Engineer: What surface does this minibinder cover on its target, a bacterial ribosome-associated protein?

Target: MDFELRSEYIPLCDLLKYCGITETGGMAKQLVAEGMVLVDGEVELRKRAKIRSGQVVSGDGFSIRVE

Starting binder: SAAERRALDRFKDAYEEFLDEADALPPEARARLKRSRGRRQIVSLMRRVINEGGYSLREIREGYREASSYDDPDERRLARSFYDSLLRIAAQ

Modelled complex:
Amino acid sequence: MDFELRSEYIPLCDLLKYCGITETGGMAKQLVAEGMVLVDGEVELRKRAKIRSGQVVSGDGFSIRVE
Amino acid sequence: SAAERRALDRFKDAYEEFLDEADALPPEARARLKRSRGRRQIVSLMRRVINEGGYSLREIREGYREASSYDDPDERRLARSFYDSLLRIAAQ
Repeated sequence: MDFELRSEYIPLCDLLKYCGITETGGMAKQLVAEGMVLVDGEVELRKRAKIRSGQVVSGDGFSIRVE
Repeated sequence: SAAERRALDRFKDAYEEFLDEADALPPEARARLKRSRGRRQIVSLMRRVINEGGYSLREIREGYREASSYDDPDERRLARSFYDSLLRIAAQ
């Protein structure tokens, strides 16, 4: 799926919630803390990691291209 | 075991510190580290640790030894710090 970024960045847990990967921000934070989320193919554990245009956020059953 | 789970959680903390320190580098150094073999090895190790729930002390020791020989001072410093943290955690 594609996400159009209208700001400089979006925090990782917010992106996951807004794209519907998780129902709540708390669930997004847990998914990140468990190492289930990759940013540009690298495991990311920081729930507030800043995601910018050009990056790909992925995990089991999802892939988000940030534009 | 409980002890192993505690060690793995602390390994994750060390990895977050590594990522924070890497992001704090000046732009050119940050770009060099992003492309480096040392970073790729650390990321690969952590993915396996997370997915398999275990680690090889030999691999961590080898990582520290290799990191000590890196030419790039930022790569050397950050990788040594990361592996040193893991070794200290594993010794507890």

Analyst: Mostly loops, including the target's acidic Glu42, hydrophobic Val43 and Leu45, and basic Arg46. All structures and binding effects here are predictions, and experiments might show otherwise. Each variant carries substitutions in the binder and is compared with the parent, the best design so far.

Engineer: Is binding better after arginine 37 to proline and alanine 91 to glutamate?

Analyst: No, it's predicted to be worse. Neither original residue steadily contacts the target, and the variant has no reliable pose. Proline may disturb the third helix, though the substitutions aren't separated.

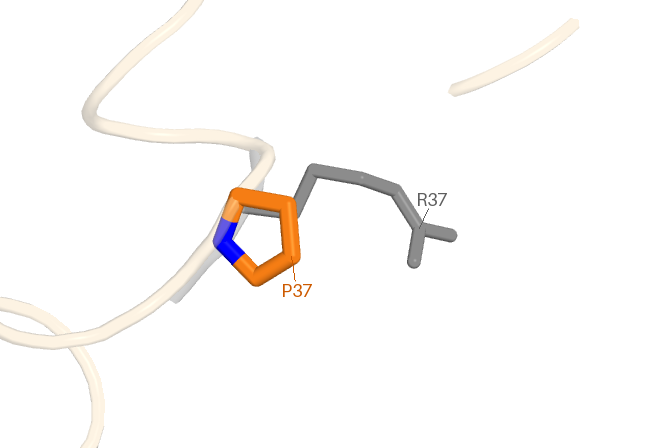
Arginine 37 to proline, with no target residue nearby; close-ups show old side chains gray, new ones orange and target residues blue. These views use one predicted model apiece and draw its polar contacts as dashes; a bond that most other predictions lack is treated as absent in the text.

Engineer: Is arginine 39 to tyrosine, with serine 56 to asparagine, favourable or unfavourable?

Analyst: Strongly unfavourable in the model. Binder Arg39 forms a salt bridge with target Glu42, which neutral tyrosine cannot replace, while binder Ser56 sits in a loop without steady contact. The variant's placement is uncertain.

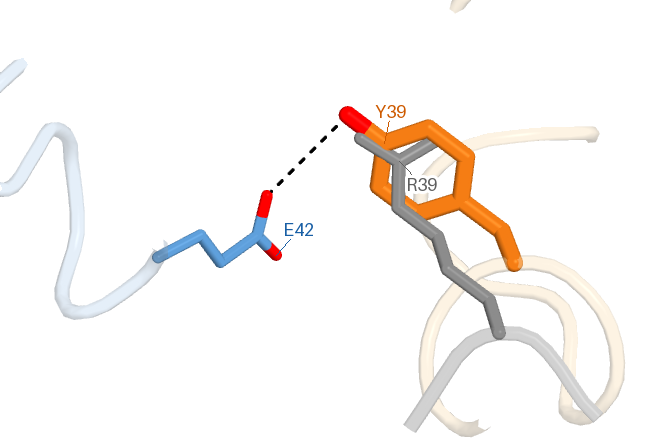
Arginine 39 to tyrosine, beside target Glu42.

Engineer: What do glutamate 16 to isoleucine and arginine 39 to glutamate do to the complex?

Analyst: They're predicted to weaken it. Binder Glu16 normally rests against target Leu45 and Arg46. No clear pose emerges, but glutamate at 39 would plausibly repel target Glu42.

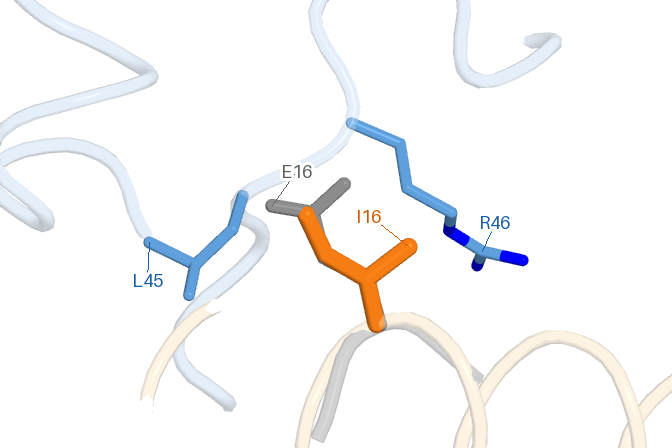
Glutamate 16 to isoleucine, beside target Leu45 and Arg46.

Engineer: Is weaker binding predicted for valine 43 to threonine and asparagine 51 to threonine?

Analyst: No, much better binding is predicted, and this becomes the parent. Binder Thr43 lies against target Glu42 as valine did, and its hydroxyl may suit that charged neighbour better. Binder Thr51, also in the third helix, makes no steady contact. Neither can be credited alone.

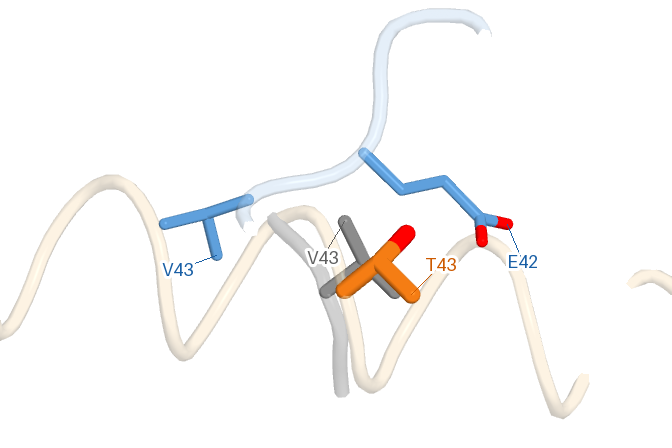
Binder valine 43 to threonine, beside target Glu42 and Val43.

Engineer: Does binding improve with glutamate 16 to aspartate and arginine 39 to tyrosine?

Analyst: No, it's computed to be far worse, with no dependable pose. Shorter aspartate may fail to reach target Leu45 and Arg46, and tyrosine removes the charge facing target Glu42.

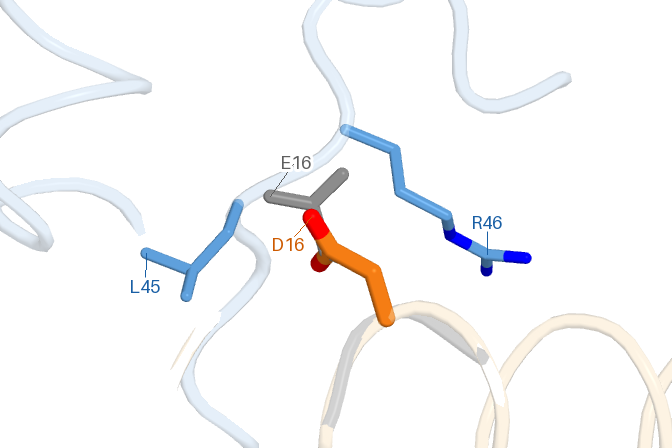
Glutamate 16 to aspartate, overlaid on the parent's pose, with target Leu45 and Arg46.

Engineer: Are leucine 19 to histidine and aspartate 23 to tyrosine favourable?

Analyst: Very unfavourable, by prediction. In the parent, Leu19 packs against target Arg46 and makes a backbone hydrogen bond with it, while Asp23 pairs with its charge. The new geometry is unresolved, but these rings probably fit that arginine poorly.

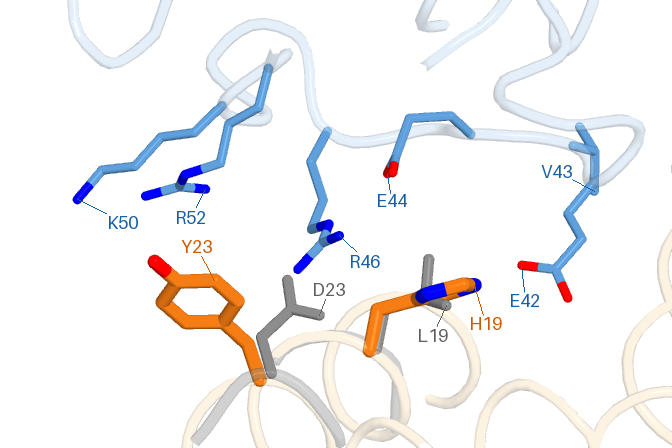
Leucine 19 to histidine and aspartate 23 to tyrosine on the parent's pose, near target Glu44, Arg46 and Lys50.

Engineer: How do glutamate 16 to valine and arginine 39 to tyrosine affect the complex's strength?

Analyst: They weaken it in the model. Binder Val16 still meets target Leu45 and Arg46, but Tyr39 only grazes target Glu42, and binder Lys34 loses its salt bridge to target Asp40. The drop is smaller than when aspartate accompanies the same tyrosine, perhaps because valine preserves the packing.

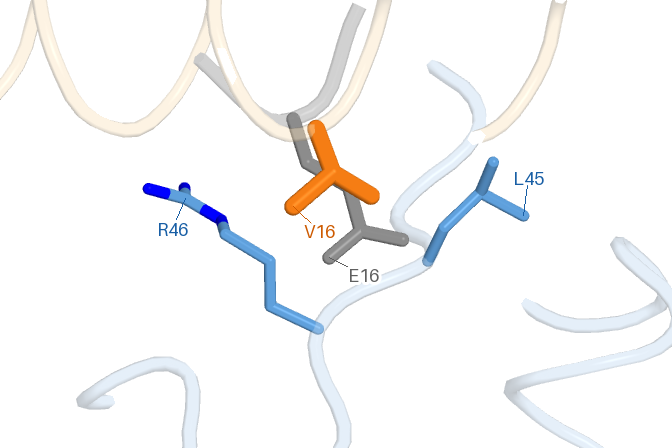
Glutamate 16 to valine, beside target Leu45 and Arg46.

Engineer: Is weaker binding expected from lysine 34 to arginine and arginine 39 to glutamate?

Analyst: Yes, much weaker binding is expected. Lys34, in the binder's second helix, bridges target Asp40 and Glu42. Arginine keeps that charge, so the acid at 39 is the likelier culprit, though no trustworthy pose confirms it.

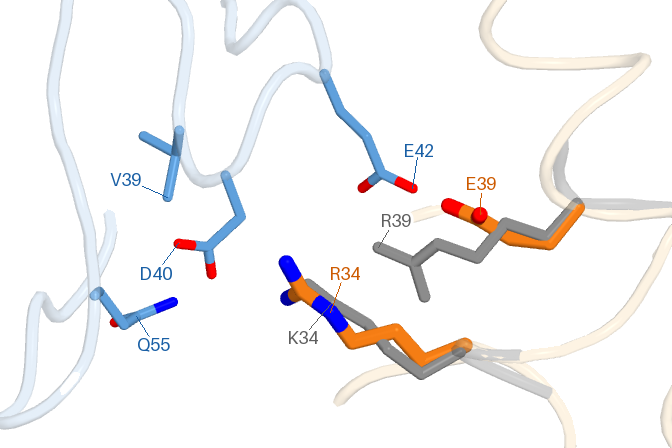
Lysine 34 to arginine and arginine 39 to glutamate on the parent's pose, near target Asp40 and Glu42.

Engineer: Is binding better after aspartate 23 to glutamate and arginine 47 to tryptophan?

Analyst: No, the prediction is far worse. Longer glutamate may misalign the salt bridge to target Arg46, and tryptophan may crowd target Leu38, where binder Arg47 rests. Without a settled pose, both remain inferences.

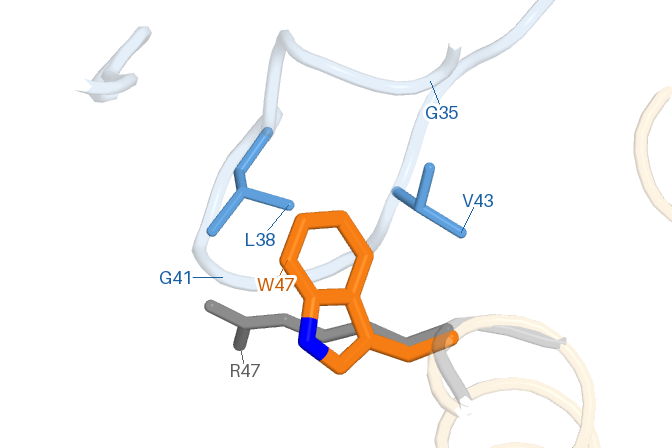
Arginine 47 to tryptophan on the parent's pose, near target Gly35, Leu38, Gly41 and Val43.

Engineer: Tyrosine 15 to phenylalanine with tyrosine 83 to phenylalanine: favourable or unfavourable?

Analyst: Highly unfavourable, as modelled. Binder Phe15 still touches target Val43 and Leu45 but lacks the hydroxyl that hydrogen-bonds to that valine's backbone. Binder Ile50 also loses contact with target Val43. Position 83 has no steady contact either way, so the missing bond is the likely cause.

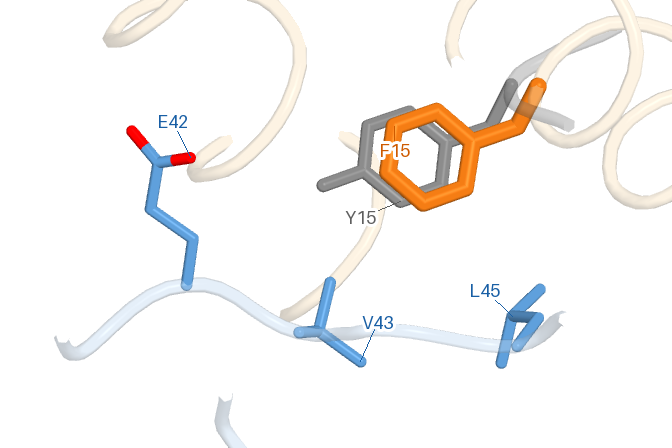
Tyrosine 15 to phenylalanine, beside target Glu42, Val43 and Leu45.

Engineer: What do leucine 19 to aspartate and aspartate 23 to tyrosine do to binding?

Analyst: They're predicted to weaken it greatly, leaving the pose undetermined. An acid at 19 apparently cannot compensate for removing both leucine's packing and aspartate's original salt bridge to target Arg46.

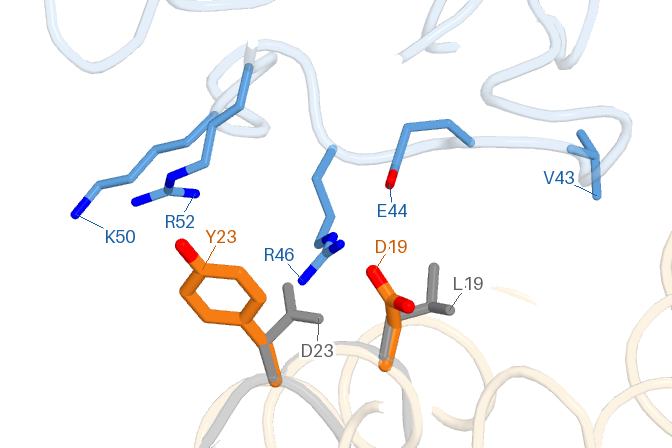
Leucine 19 to aspartate and aspartate 23 to tyrosine on the parent's pose, near target Glu44, Arg46 and Arg52.

Engineer: Is the variant with lysine 12 to glutamate and arginine 39 to tyrosine predicted to bind less well than the parent?

Analyst: Yes, far weaker binding is predicted. Binder Lys12 lies against target Leu45, probably using its long hydrocarbon stem. The variant can't be placed reliably, and Tyr39 recurs in other losing variants, so glutamate's share is unclear.

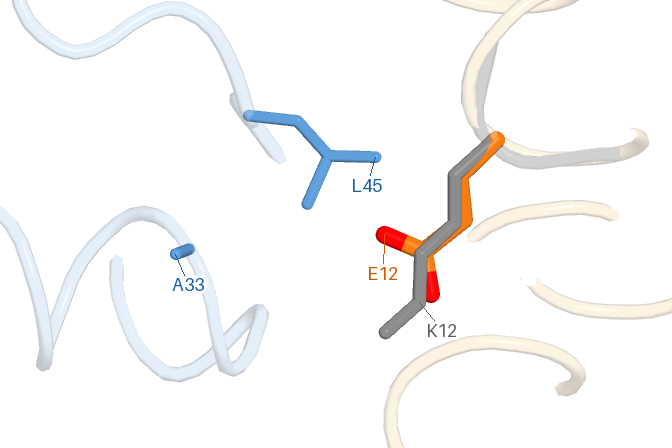
Lysine 12 to glutamate on the parent's pose, near target Ala33 and Leu45.

Engineer: Do glutamate 16 to histidine and leucine 19 to lysine improve binding?

Analyst: No, modelled binding is much worse. Both original residues press against target Arg46. Lysine would bring a like charge beside it, a plausible penalty, although the new contacts are uncertain.

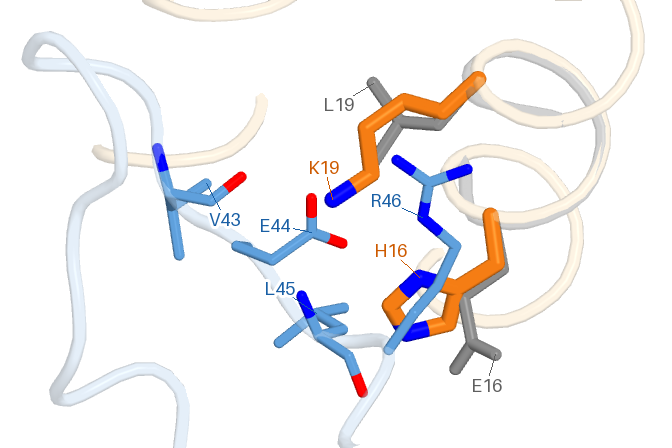
Glutamate 16 to histidine and leucine 19 to lysine on the parent's pose, near target Leu45 and Arg46.

Engineer: Is lysine 34 to leucine, with isoleucine 60 to leucine, favourable?

Analyst: It's computed to be strongly unfavourable, with no convincing pose. Leucine cannot pair with target Asp40 and Glu42 as lysine does. Binder Ile60 has no steady target contact, though changing it could affect the fold.

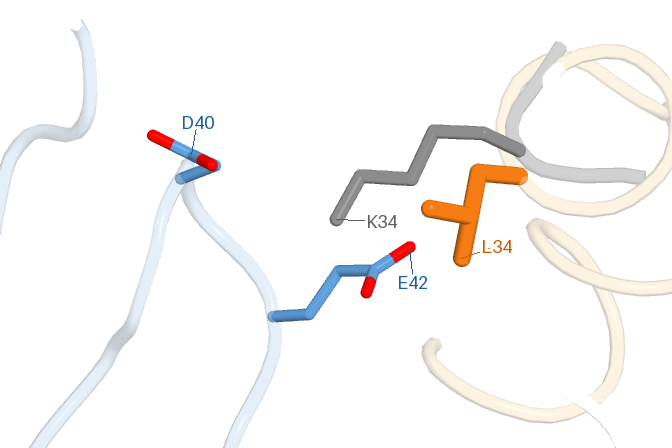
Lysine 34 to leucine on the parent's pose, near target Asp40 and Glu42.

Engineer: What happens to the complex with lysine 12 to glutamine and leucine 19 to lysine?

Analyst: Its predicted strength falls sharply. Glutamine may cover target Leu45 less well, and lysine again risks repelling target Arg46. The model gives no firm arrangement to check.

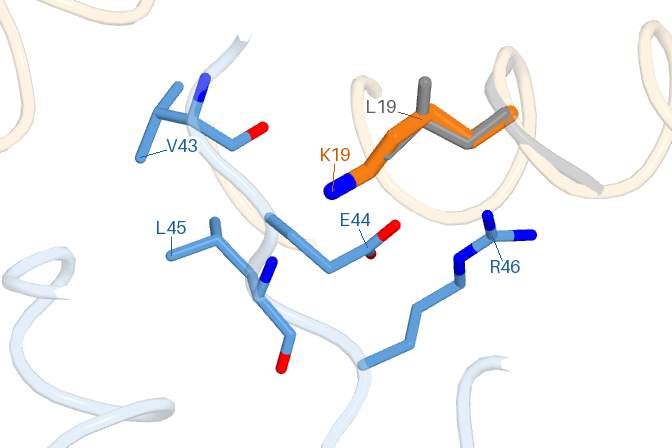
Leucine 19 to lysine on the parent's pose, near target Glu44 and Arg46.

Engineer: Would weaker binding be predicted for aspartate 20 to isoleucine and threonine 43 to isoleucine?

Analyst: Yes, it's expected to be far weaker. Binder Asp20 forms a salt bridge with target Arg46, and binder Thr43 touches target Glu42. The pose is doubtful, but hydrophobic replacements probably suit those charged partners less well.

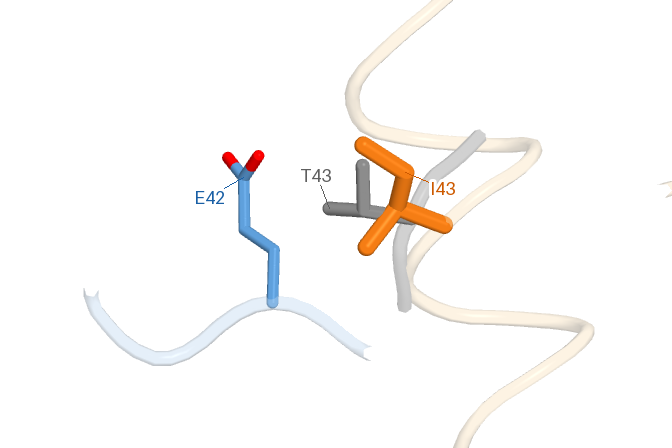
Threonine 43 to isoleucine, beside target Glu42.

Engineer: Is binding better after glutamate 4 to leucine and aspartate 23 to alanine?

Analyst: No, it's predicted to be far worse, without a clear binding arrangement. Binder Glu4 makes no steady contact, which points toward the loss of Asp23's salt bridge to target Arg46.

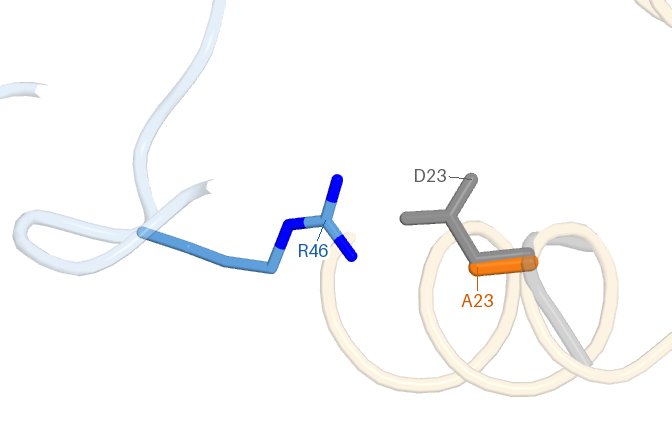
Aspartate 23 to alanine on the parent's pose, near target Arg46.

Engineer: Are glutamate 17 to valine and alanine 91 to glutamate favourable or unfavourable?

Analyst: Favourable in the model, and both are kept. Neither position steadily touches the target before or after, so contacts don't explain the gain. Binder Glu91 also accompanies the unfavourable proline variant, hinting that proline is the problem there.

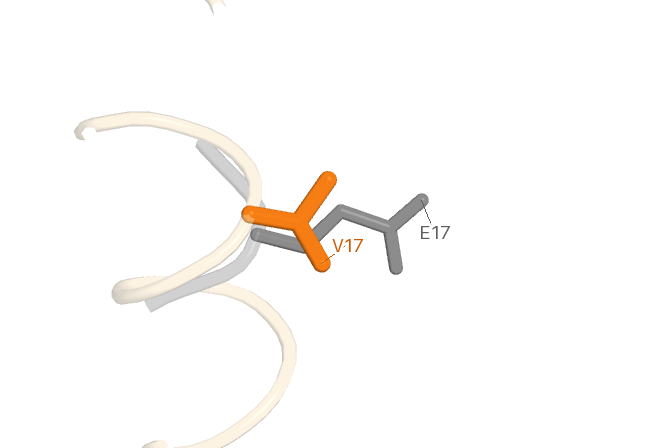
Glutamate 17 to valine, with no target residue close enough to draw.

Engineer: Which design ranks best overall?

Analyst: The one carrying Val17, Thr43, Thr51 and Glu91. Its predicted binding is far better than the starting binder's, and its interface is confidently modelled.

Final binder: SAAERRALDRFKDAYEVFLDEADALPPEARARLKRSRGRRQITSLMRRVITEGGYSLREIREGYREASSYDDPDERRLARSFYDSLLRIAEQ

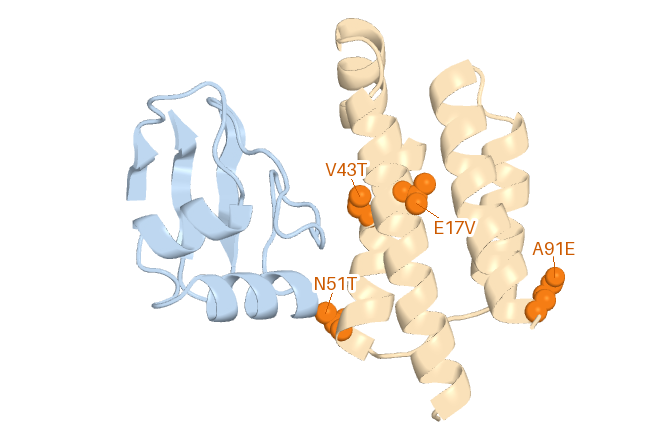
The final complex, with the target pale blue, the binder pale orange and side chains that differ from the start as orange spheres.

Engineer: What does this target want from a binder?

Analyst: The predictions favour complementary charges around a hydrophobic patch. On the binder's first helix, Asp20 and Asp23 pair with target Arg46, while binder Leu19 and Glu16 pack against it. Binder Tyr15 supplies a ring for target Val43 and Leu45 and a hydroxyl for the backbone. Binder Lys12 and Ile50 help cover that patch, and binder Arg47 covers target Leu38.

Target Asp40 and Glu42 call for positive partners, supplied by binder Lys34 and Arg39, with small, polar Thr43 alongside. The predictions argue against removing these charge pairs, dropping the hydroxyl at binder position 15, or putting charged residues at 19 or tryptophan at 47. Because the substitutions come in pairs, these preferences for individual positions remain inferences.